Scientist: A proline in one of the target's loops lies under a cluster of binder side chains, so let's start there. The target is a 2'-5' RNA ligase family protein from Chloroflexota, and the design is a 67-residue minibinder.

Target sequence: MFELTTSVVIAAPHEVQAIAVPIMRQYAMVNLVRFRPHITLMFPFVPFAELEAACETLYRLCNTIPPFDVTLNGYGEFPGVIYMKPANPAPIQAVFQRIFSTFPDYPPYEGQFGPDLEPHMTVASFDTLVEQPVVALPNYAPITFRVDRLHLWYGVRDADLPWLTYDVIPLRG

Starting binder: MDIEYPRKTVSKDEFDELLDEYEGYYIGISPEKLEDLYEEPGEAVIAFWDLDDDDGEYEAFIVTVTD

Structure prediction before any mutation:
């Protein structure tokens, strides 16, 4: 029996999904079974048993964070991952720091910096132990969207099962 | 603790109707698993979400196809 885990994310709006989802169907269908296109802010976040209280705290925090724009332009890569790249990661990183300052007992990946601290929206995922296939990704025009809310998701870690939304929390700063 | 997804038990014809009910939604199942459900009785966890709704939530079900 796997334990439930949680995350705080920026979910892609429909115009970004129109670009990302067709790519993910070809190159990241396992990811798409679990969740829609997103940029992770915190994972793992709090244990599920603490989620209700954490959600209340996030509402108060997000009341002090103004909405901001994200522009996706081109692709970046990590081993086994190709992603739609935020052109300016700084606003996203600032929100991450606000959440981490509020929840210091839950540093992502035990406090080490990892790929999730470089903001990214994954569209292709490959097993690094297998030769990576030739990937044909479409060009897309730079696309800007407003981030005016965060999504709080929960799911079974390390399983190919859909994650669910606990709440959607507006940025009202 | 586990997520308890609602269950839908359907015949193949009812499965077609289920997919039609979610017309306009994205259906989160691989094409291979979808084909398998049509070939033999079986089940899968399927997520549905509205790609045109920025706040669209995953609606996830255990779908059992019986015939």
């Amino acid at each position: 029996m796997f334990e439930l885990t949680t995350s705080v994310v920026i979910a892609a709006p429909h115009e970004v999904q129109a670009i990302a989802v067709p790519i993910m169907r070809q190159y990241a269908m396992v990811n798409l079974v679990r969740f829609r296109p997103h940029i992770t802010l915190m994972f793992p976040f709090v244990p599920f048993a603490e989620l209700e209280a954490a959600c209340e705290t996030l509402y108060r925090l997000c009341n002090t964070i103004p909405p901001f724009d994200v522009t996706l332009n081109g692709y970046g890569e990590f081993p086994g991952v190709i992603y739609m790249k935020p052109a300016n990661p700084a606003p996203i990183q600032a929100v991450f720091q606000r959440i981490f300052s509020t929840f210091p007992d839950y540093p992502p990946y035990e406090g080490q910096f990892g790929p999730d601290l470089e903001p990214h929206m994954t569209v292709a995922s490959f097993d690094t132990l297998v030769e990576q296939p030739v990937v044909a990704l479409p060009n897309y025009a730079p696309i800007t969207f407003r981030v005016d809310r965060l999504h709080l998701w929960y799911g079974v870690r390390d399983a190919d099962l859909p994650w669910l939304t606990y709440d959607v929390i507006p940025l009202r700063g | 603790m586990d997520i308890e997804y609602p269950r839908k038990t359907v015949s193949k014809d009812e499965f077609d109707e289920l997919l039609d009910e979610y017309e306009g939604y994205y259906i989160g199942i691989s094409p291979e698993k979808l084909e398998d459900l049509y070939e033999e009785p079986g089940e899968a966890v399927i997520a549905f979400w509205d790609l045109d709704d920025d706040d669209g939530e995953y609606e996830a079900f255990i779908v059992t196809v019986t015939d």

Colleague: That is the target's Pro162, met by the binder's Tyr5, Val45, Ala47, Tyr58 and Ala60. All the structures, and every verdict on whether an edit helps, hurts or preserves binding, come from computation rather than measurement.

Scientist: What does Tyr5→Arg do? This binder loop residue rests against the target's Leu161 and Pro162 and hydrogen-bonds to the proline's backbone.

Colleague: The variant is predicted to bind worse than the start, which remains the working design. It has no reliable pose to inspect, but a flexible, charged side chain probably covers that nonpolar patch less well than a ring.

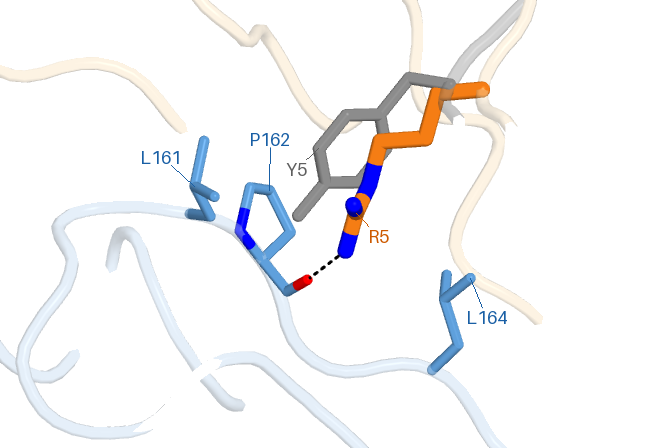
Tyr5→Arg beside the target's Leu161, Pro162 and Leu164, with the old side chain gray, the new one orange and target residues blue. These views use one predicted model apiece and draw its polar contacts as dashes; the text goes by what most predictions agree on, which may be fewer bonds.

Scientist: And Tyr5→Ile, a nonpolar side chain for the same patch?

Colleague: Predicted binding is worse again, and the pose is uncertain. Isoleucine has neither the flat ring nor the hydroxyl, so hydrophobicity alone seems insufficient.

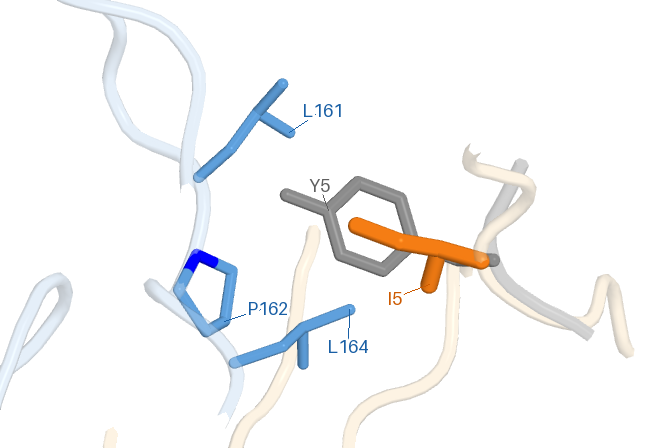
Tyr5→Ile with the target's Leu161, Pro162 and Leu164.

Scientist: What about Tyr5→Trp + Pro31→Val? Pro31, in the binder's second helix, only grazes the target's Arg25.

Colleague: This pair is also predicted to bind worse, with no dependable placement. Tryptophan may not reproduce tyrosine's fit and hydrogen bond, though the valine could share the blame.

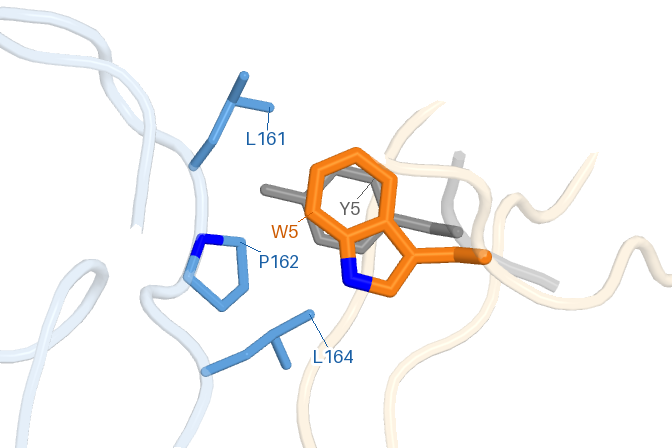
Tyr5→Trp near the target's Leu161, Pro162 and Leu164.

Scientist: Then Ile3→Met + Tyr5→Gly? Ile3, in a binder loop, nestles among the target's Leu4, Tyr154, Gly155, Val156 and Leu164.

Colleague: Binding is predicted to be far worse, and the pose cannot be trusted. Glycine removes the ring and loosens the backbone while methionine reshapes a nearby anchor, and either could contribute. The starting binder is still the working design.

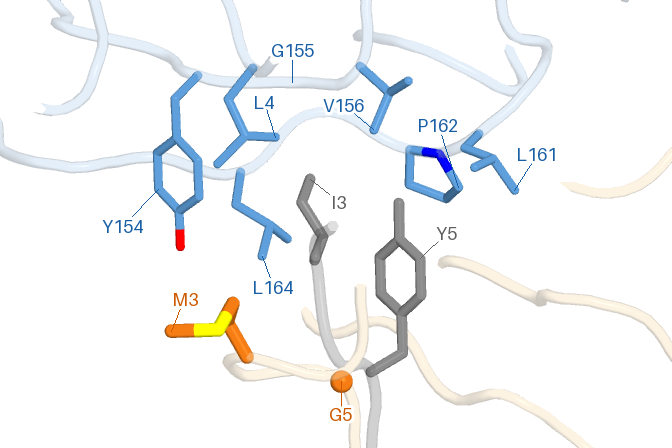
Ile3→Met + Tyr5→Gly, superimposed on the earlier pose, with the target's Leu4, Tyr154, Val156, Leu161, Pro162 and Leu164.

Scientist: How does Leu51→Ala + Tyr58→Gln fare? Both are in binder loops. Leu51 touches the target's Gln17 and Val21, with a backbone hydrogen bond to Gln17. Tyr58 lies against the target's Arg34, Phe35 and Pro162 and hydrogen-bonds to the backbone of Leu32, Phe35 and Arg36.

Colleague: It is predicted to bind better and becomes the working design. Ala51 only brushes the target's His14 and Gln17, while Gln58 hydrogen-bonds to the target backbone at Arg34 and Trp163. The binder's Tyr26 and Trp49 now reach Gln17, the tryptophan through a hydrogen bond. Glutamine's amide may suit the exposed backbone, or the smaller side chains may let the binder settle differently; neither edit can be credited alone.

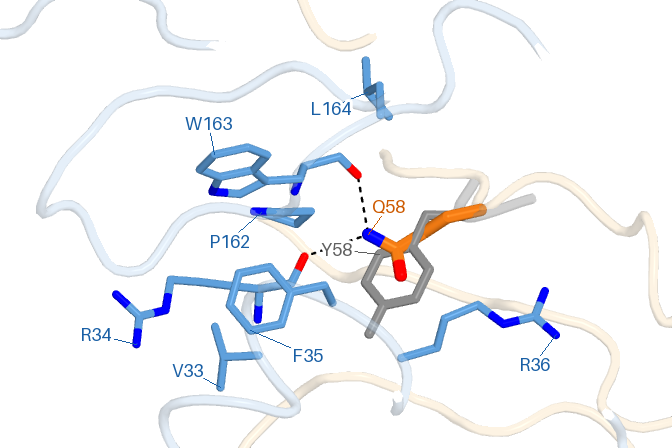
Tyr58→Gln among the target's Arg34, Phe35, Arg36, Pro162 and Trp163.

Scientist: What about Asp55→Glu? That binder loop aspartate leans on the target's Arg149 and forms a salt bridge with it.

Colleague: The prediction is better binding, so the edit is carried forward. The salt bridge survives, but the binder's Asp54 loses a hydrogen bond to the target's His14, and its Pro31 leaves the target's Met29. Those contacts don't explain the gain.

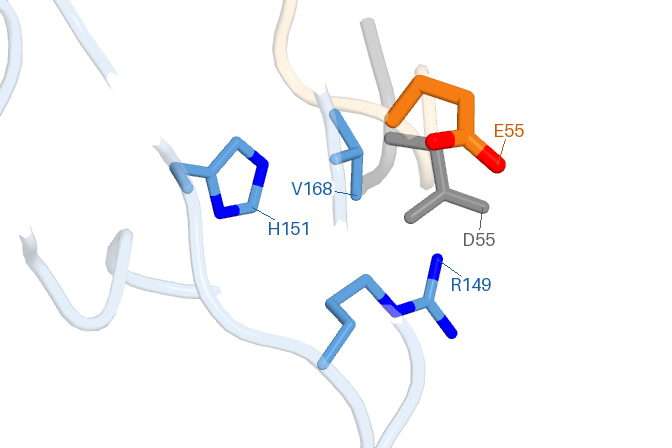
Asp55→Glu with the target's Arg149, His151 and Val168.

Scientist: And Ala47→Ser, where the binder's third strand meets the target's Pro162?

Colleague: That is expected to bind better too, and joins the working design. Serine still touches the proline, and the binder's Asp54 regains its hydrogen bond to the target's His14 and lies against it. The hydroxyl shows no bond to the target, so the benefit may come from a subtle change in seating.

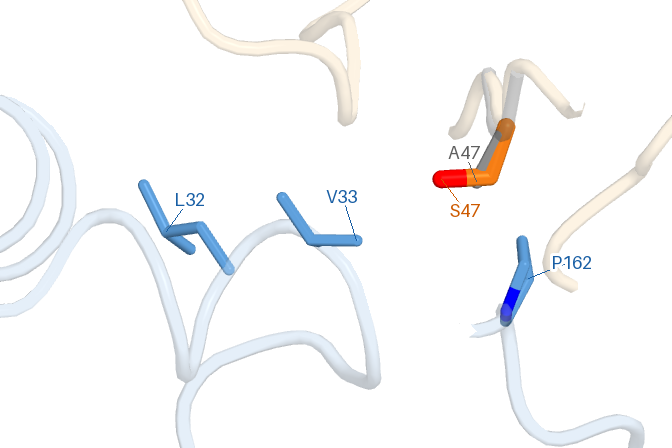
Ala47→Ser beside the target's Leu32, Val33 and Pro162.

Scientist: What happens with Tyr5→Arg + Ala51→Ile? Tyr5 now touches the target's Pro162 and Leu164, still bonded to the proline's backbone, and Ala51 skims the target's His14 and Gln17.

Colleague: The pair is predicted to bind far worse and is dropped. No credible pose emerges. Arginine was unfavorable on its own earlier, making it the likely culprit, although isoleucine may add to the loss.

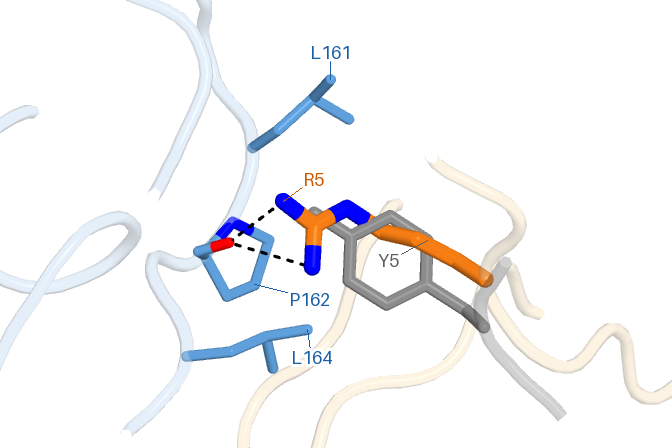
Tyr5→Arg against the target's Leu161, Pro162 and Leu164.

Scientist: And Ala51→Lys + Glu55→Asp? That changes the same lightly touching alanine and returns the partner of the target's Arg149 to aspartate.

Colleague: Predicted binding is better, and both edits enter the working design. Lys51 hardly meets the target's His14 and Gln17, while Asp55 keeps the salt bridge and again leans on Arg149. The binder's Ile3 picks up the target's Leu164, and Gln58 adds a hydrogen bond to the target's Arg36 backbone. Since the opposite swap at 55 was favorable earlier, lysine may be responsible, but no variant isolates it.

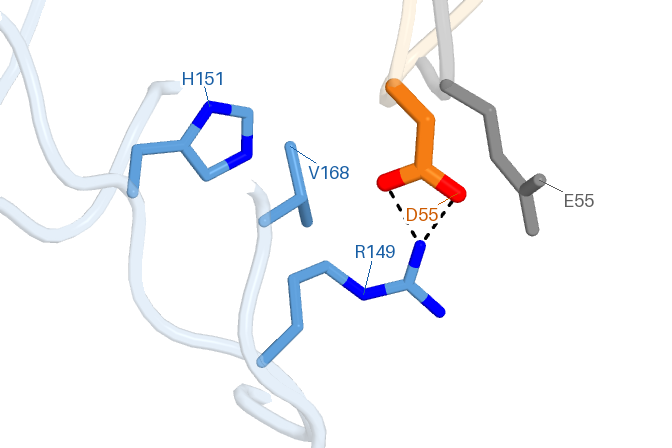
Glu55→Asp with the target's Arg149, His151 and Val168.

Scientist: What does Glu57→Gln do? This binder loop glutamate rests on the target's Thr165.

Colleague: Binding is predicted to stay about the same, so the working design keeps glutamate. Glutamine makes the same contact, suggesting that the charge matters little.

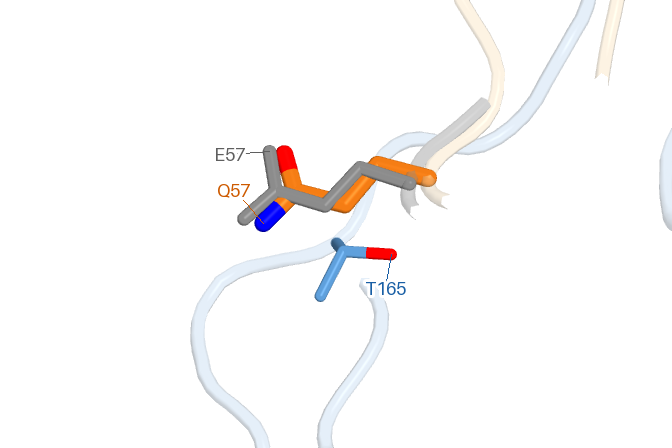
Glu57→Gln next to the target's Thr165.

Scientist: And Glu57→Pro at that same contact?

Colleague: Again the prediction is essentially unchanged, and the edit is not kept. Proline only grazes the target's Thr165, but the binder's Asp55 gains a hydrogen bond to the target's His151 and touches Val168. These changes may offset each other, or the position may simply be tolerant.

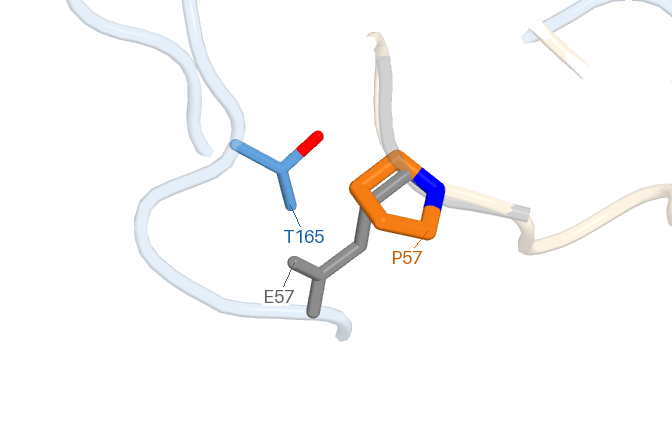
Glu57→Pro next to the target's Thr165.

Scientist: How about Tyr26→Pro + Glu57→Ile? Besides the Thr165 contact, that changes a tyrosine in the binder's second strand that covers the target's Gln17 and Val21.

Colleague: Far worse binding is predicted. Ile57 still meets the target's Thr165, but Pro26 merely brushes Arg25. The binder's Ile27 and Ile29 lose their backbone hydrogen bonds to that arginine, and Tyr5 loses its packing against the target's Pro162. New contacts, such as the binder's Trp49 with the target's Val21, don't compensate. Given the tolerance at 57, I suspect proline, which removes the ring and can disrupt a strand.

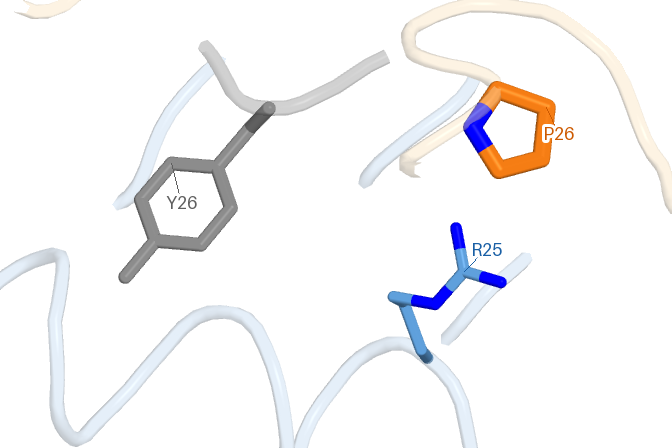
Tyr26→Pro near the target's Arg25, with the old binder superimposed on the new pose.

Scientist: And Val45→Glu? That valine, in the binder's third strand, sits against the target's Leu161 and Pro162.

Colleague: This variant is predicted to bind far worse. Glutamate touches Leu161 but leaves Pro162, and the binder's Gln58 loses its bonds to the target backbone at Arg36 and Trp163. Placing a charge against a nonpolar patch is probably costly.

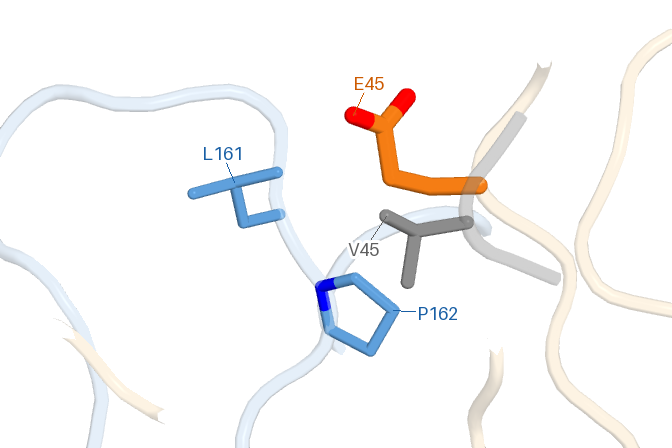
Val45→Glu facing the target's Leu161 and Pro162.

Scientist: What about Trp49→Thr, along the same strand? The tryptophan touches the target's Leu32 and Arg36 and hydrogen-bonds to Gln17.

Colleague: It comes out worse in predicted binding. Threonine retains only the Arg36 contact. The binder's Ile29 also loses its bond to the target's Arg25, and Gln58 its bond to Arg36. Threonine is presumably too short to span what the indole did.

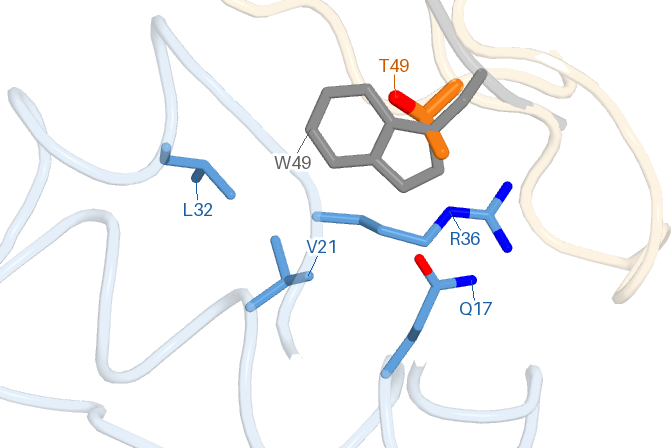
Trp49→Thr amid the target's Gln17, Val21, Leu32 and Arg36.

Scientist: And Ser47→Tyr, where serine touches the target's Pro162?

Colleague: The model predicts worse binding. Tyrosine keeps that contact, reaches the target's Val33, Arg34 and Phe35, and hydrogen-bonds to the Arg36 backbone. However, the binder's Gln58 loses its own bond there, and Glu57 leaves the target's Thr165. The ring seems to gain contacts by crowding its neighbors.

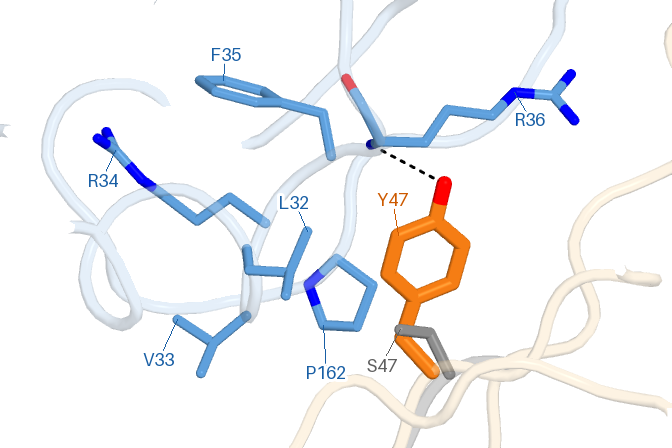
Ser47→Tyr among the target's Val33, Arg34, Phe35, Arg36 and Pro162.

Scientist: What does Asp54→Glu + Glu57→Asp give? Asp54, in a binder loop, touches the target's Pro13 and His14, bonds to the histidine's backbone and side chain, and sits near the like-charged Glu15. Glu57 rests on the target's Thr165.

Colleague: The pair is expected to bind worse. Glu54 gains a salt bridge to the target's Arg149 and backbone hydrogen bonds to Arg36 and His151, but keeps only the backbone bond at His14 and stays near Glu15. Asp57 scarcely reaches the target's Arg36 and Thr165, and the binder's Gln58 loses its Arg36 bond. The shorter acid may fit His14 better, though the edits aren't separated.

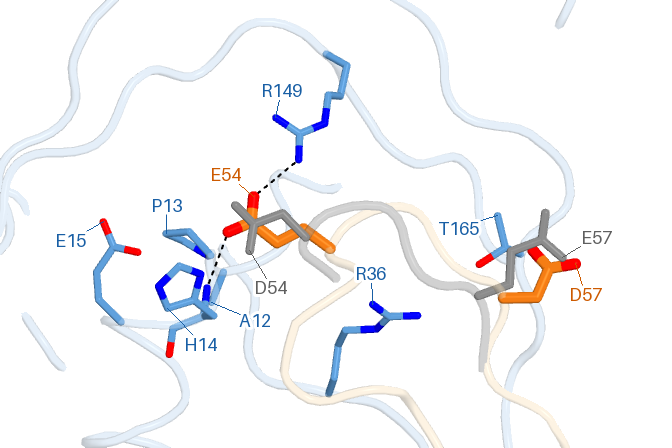
Asp54→Glu + Glu57→Asp with the target's Pro13, His14, Glu15, Arg36, Arg149 and Thr165.

Scientist: And Ile3→Met + Ser47→Pro? Ile3 occupies the patch around the target's Leu4, Tyr154, Gly155, Val156 and Leu164, and Ser47 meets the target's Pro162.

Colleague: Predicted binding is far worse. Methionine keeps that patch except for Val156, and Pro47 touches the target's Val33 and Pro162. Proline may distort the binder's strand, or methionine may fit less snugly; the contacts alone hardly explain so large a loss.

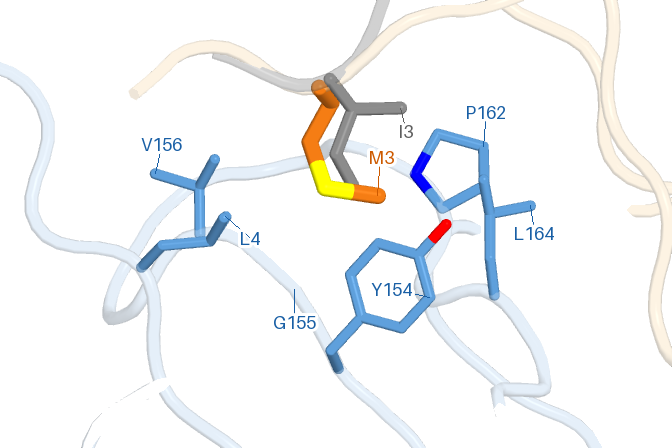
Ile3→Met with the target's Leu4, Tyr154, Gly155, Val156 and Leu164.

Scientist: Which design comes out best overall?

Colleague: The one carrying Ala47→Ser + Leu51→Lys + Tyr58→Gln. It is predicted to bind far better than the start, and its interface is modelled with confidence.

Final binder: MDIEYPRKTVSKDEFDELLDEYEGYYIGISPEKLEDLYEEPGEAVISFWDKDDDDGEQEAFIVTVTD

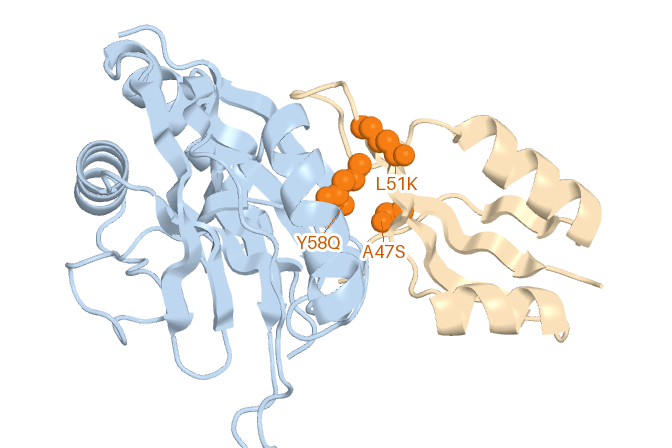
The final complex, with the target pale blue, the binder pale orange and side chains that differ from the start as orange spheres.

Scientist: So what does this target want from a binder?

Colleague: Around the target's Leu161 and Pro162, the predictions favor tyrosine at binder position 5, nonpolar valine at 45 and small serine at 47. They favor Trp49 spanning the target's Gln17, Leu32 and Arg36, and either acid at 55 facing its Arg149. On evidence from paired edits only, they also favor binder Ile3 in the nonpolar patch, Tyr26 over the target's Val21, Asp54 at its His14, Gln58 bonding to its backbone, and Lys51 at the edge. Binder position 57 looks permissive. They disfavor replacing Tyr5, charge at 45, bulk at 47, shrinking Trp49 and, probably, proline in the binder's strands.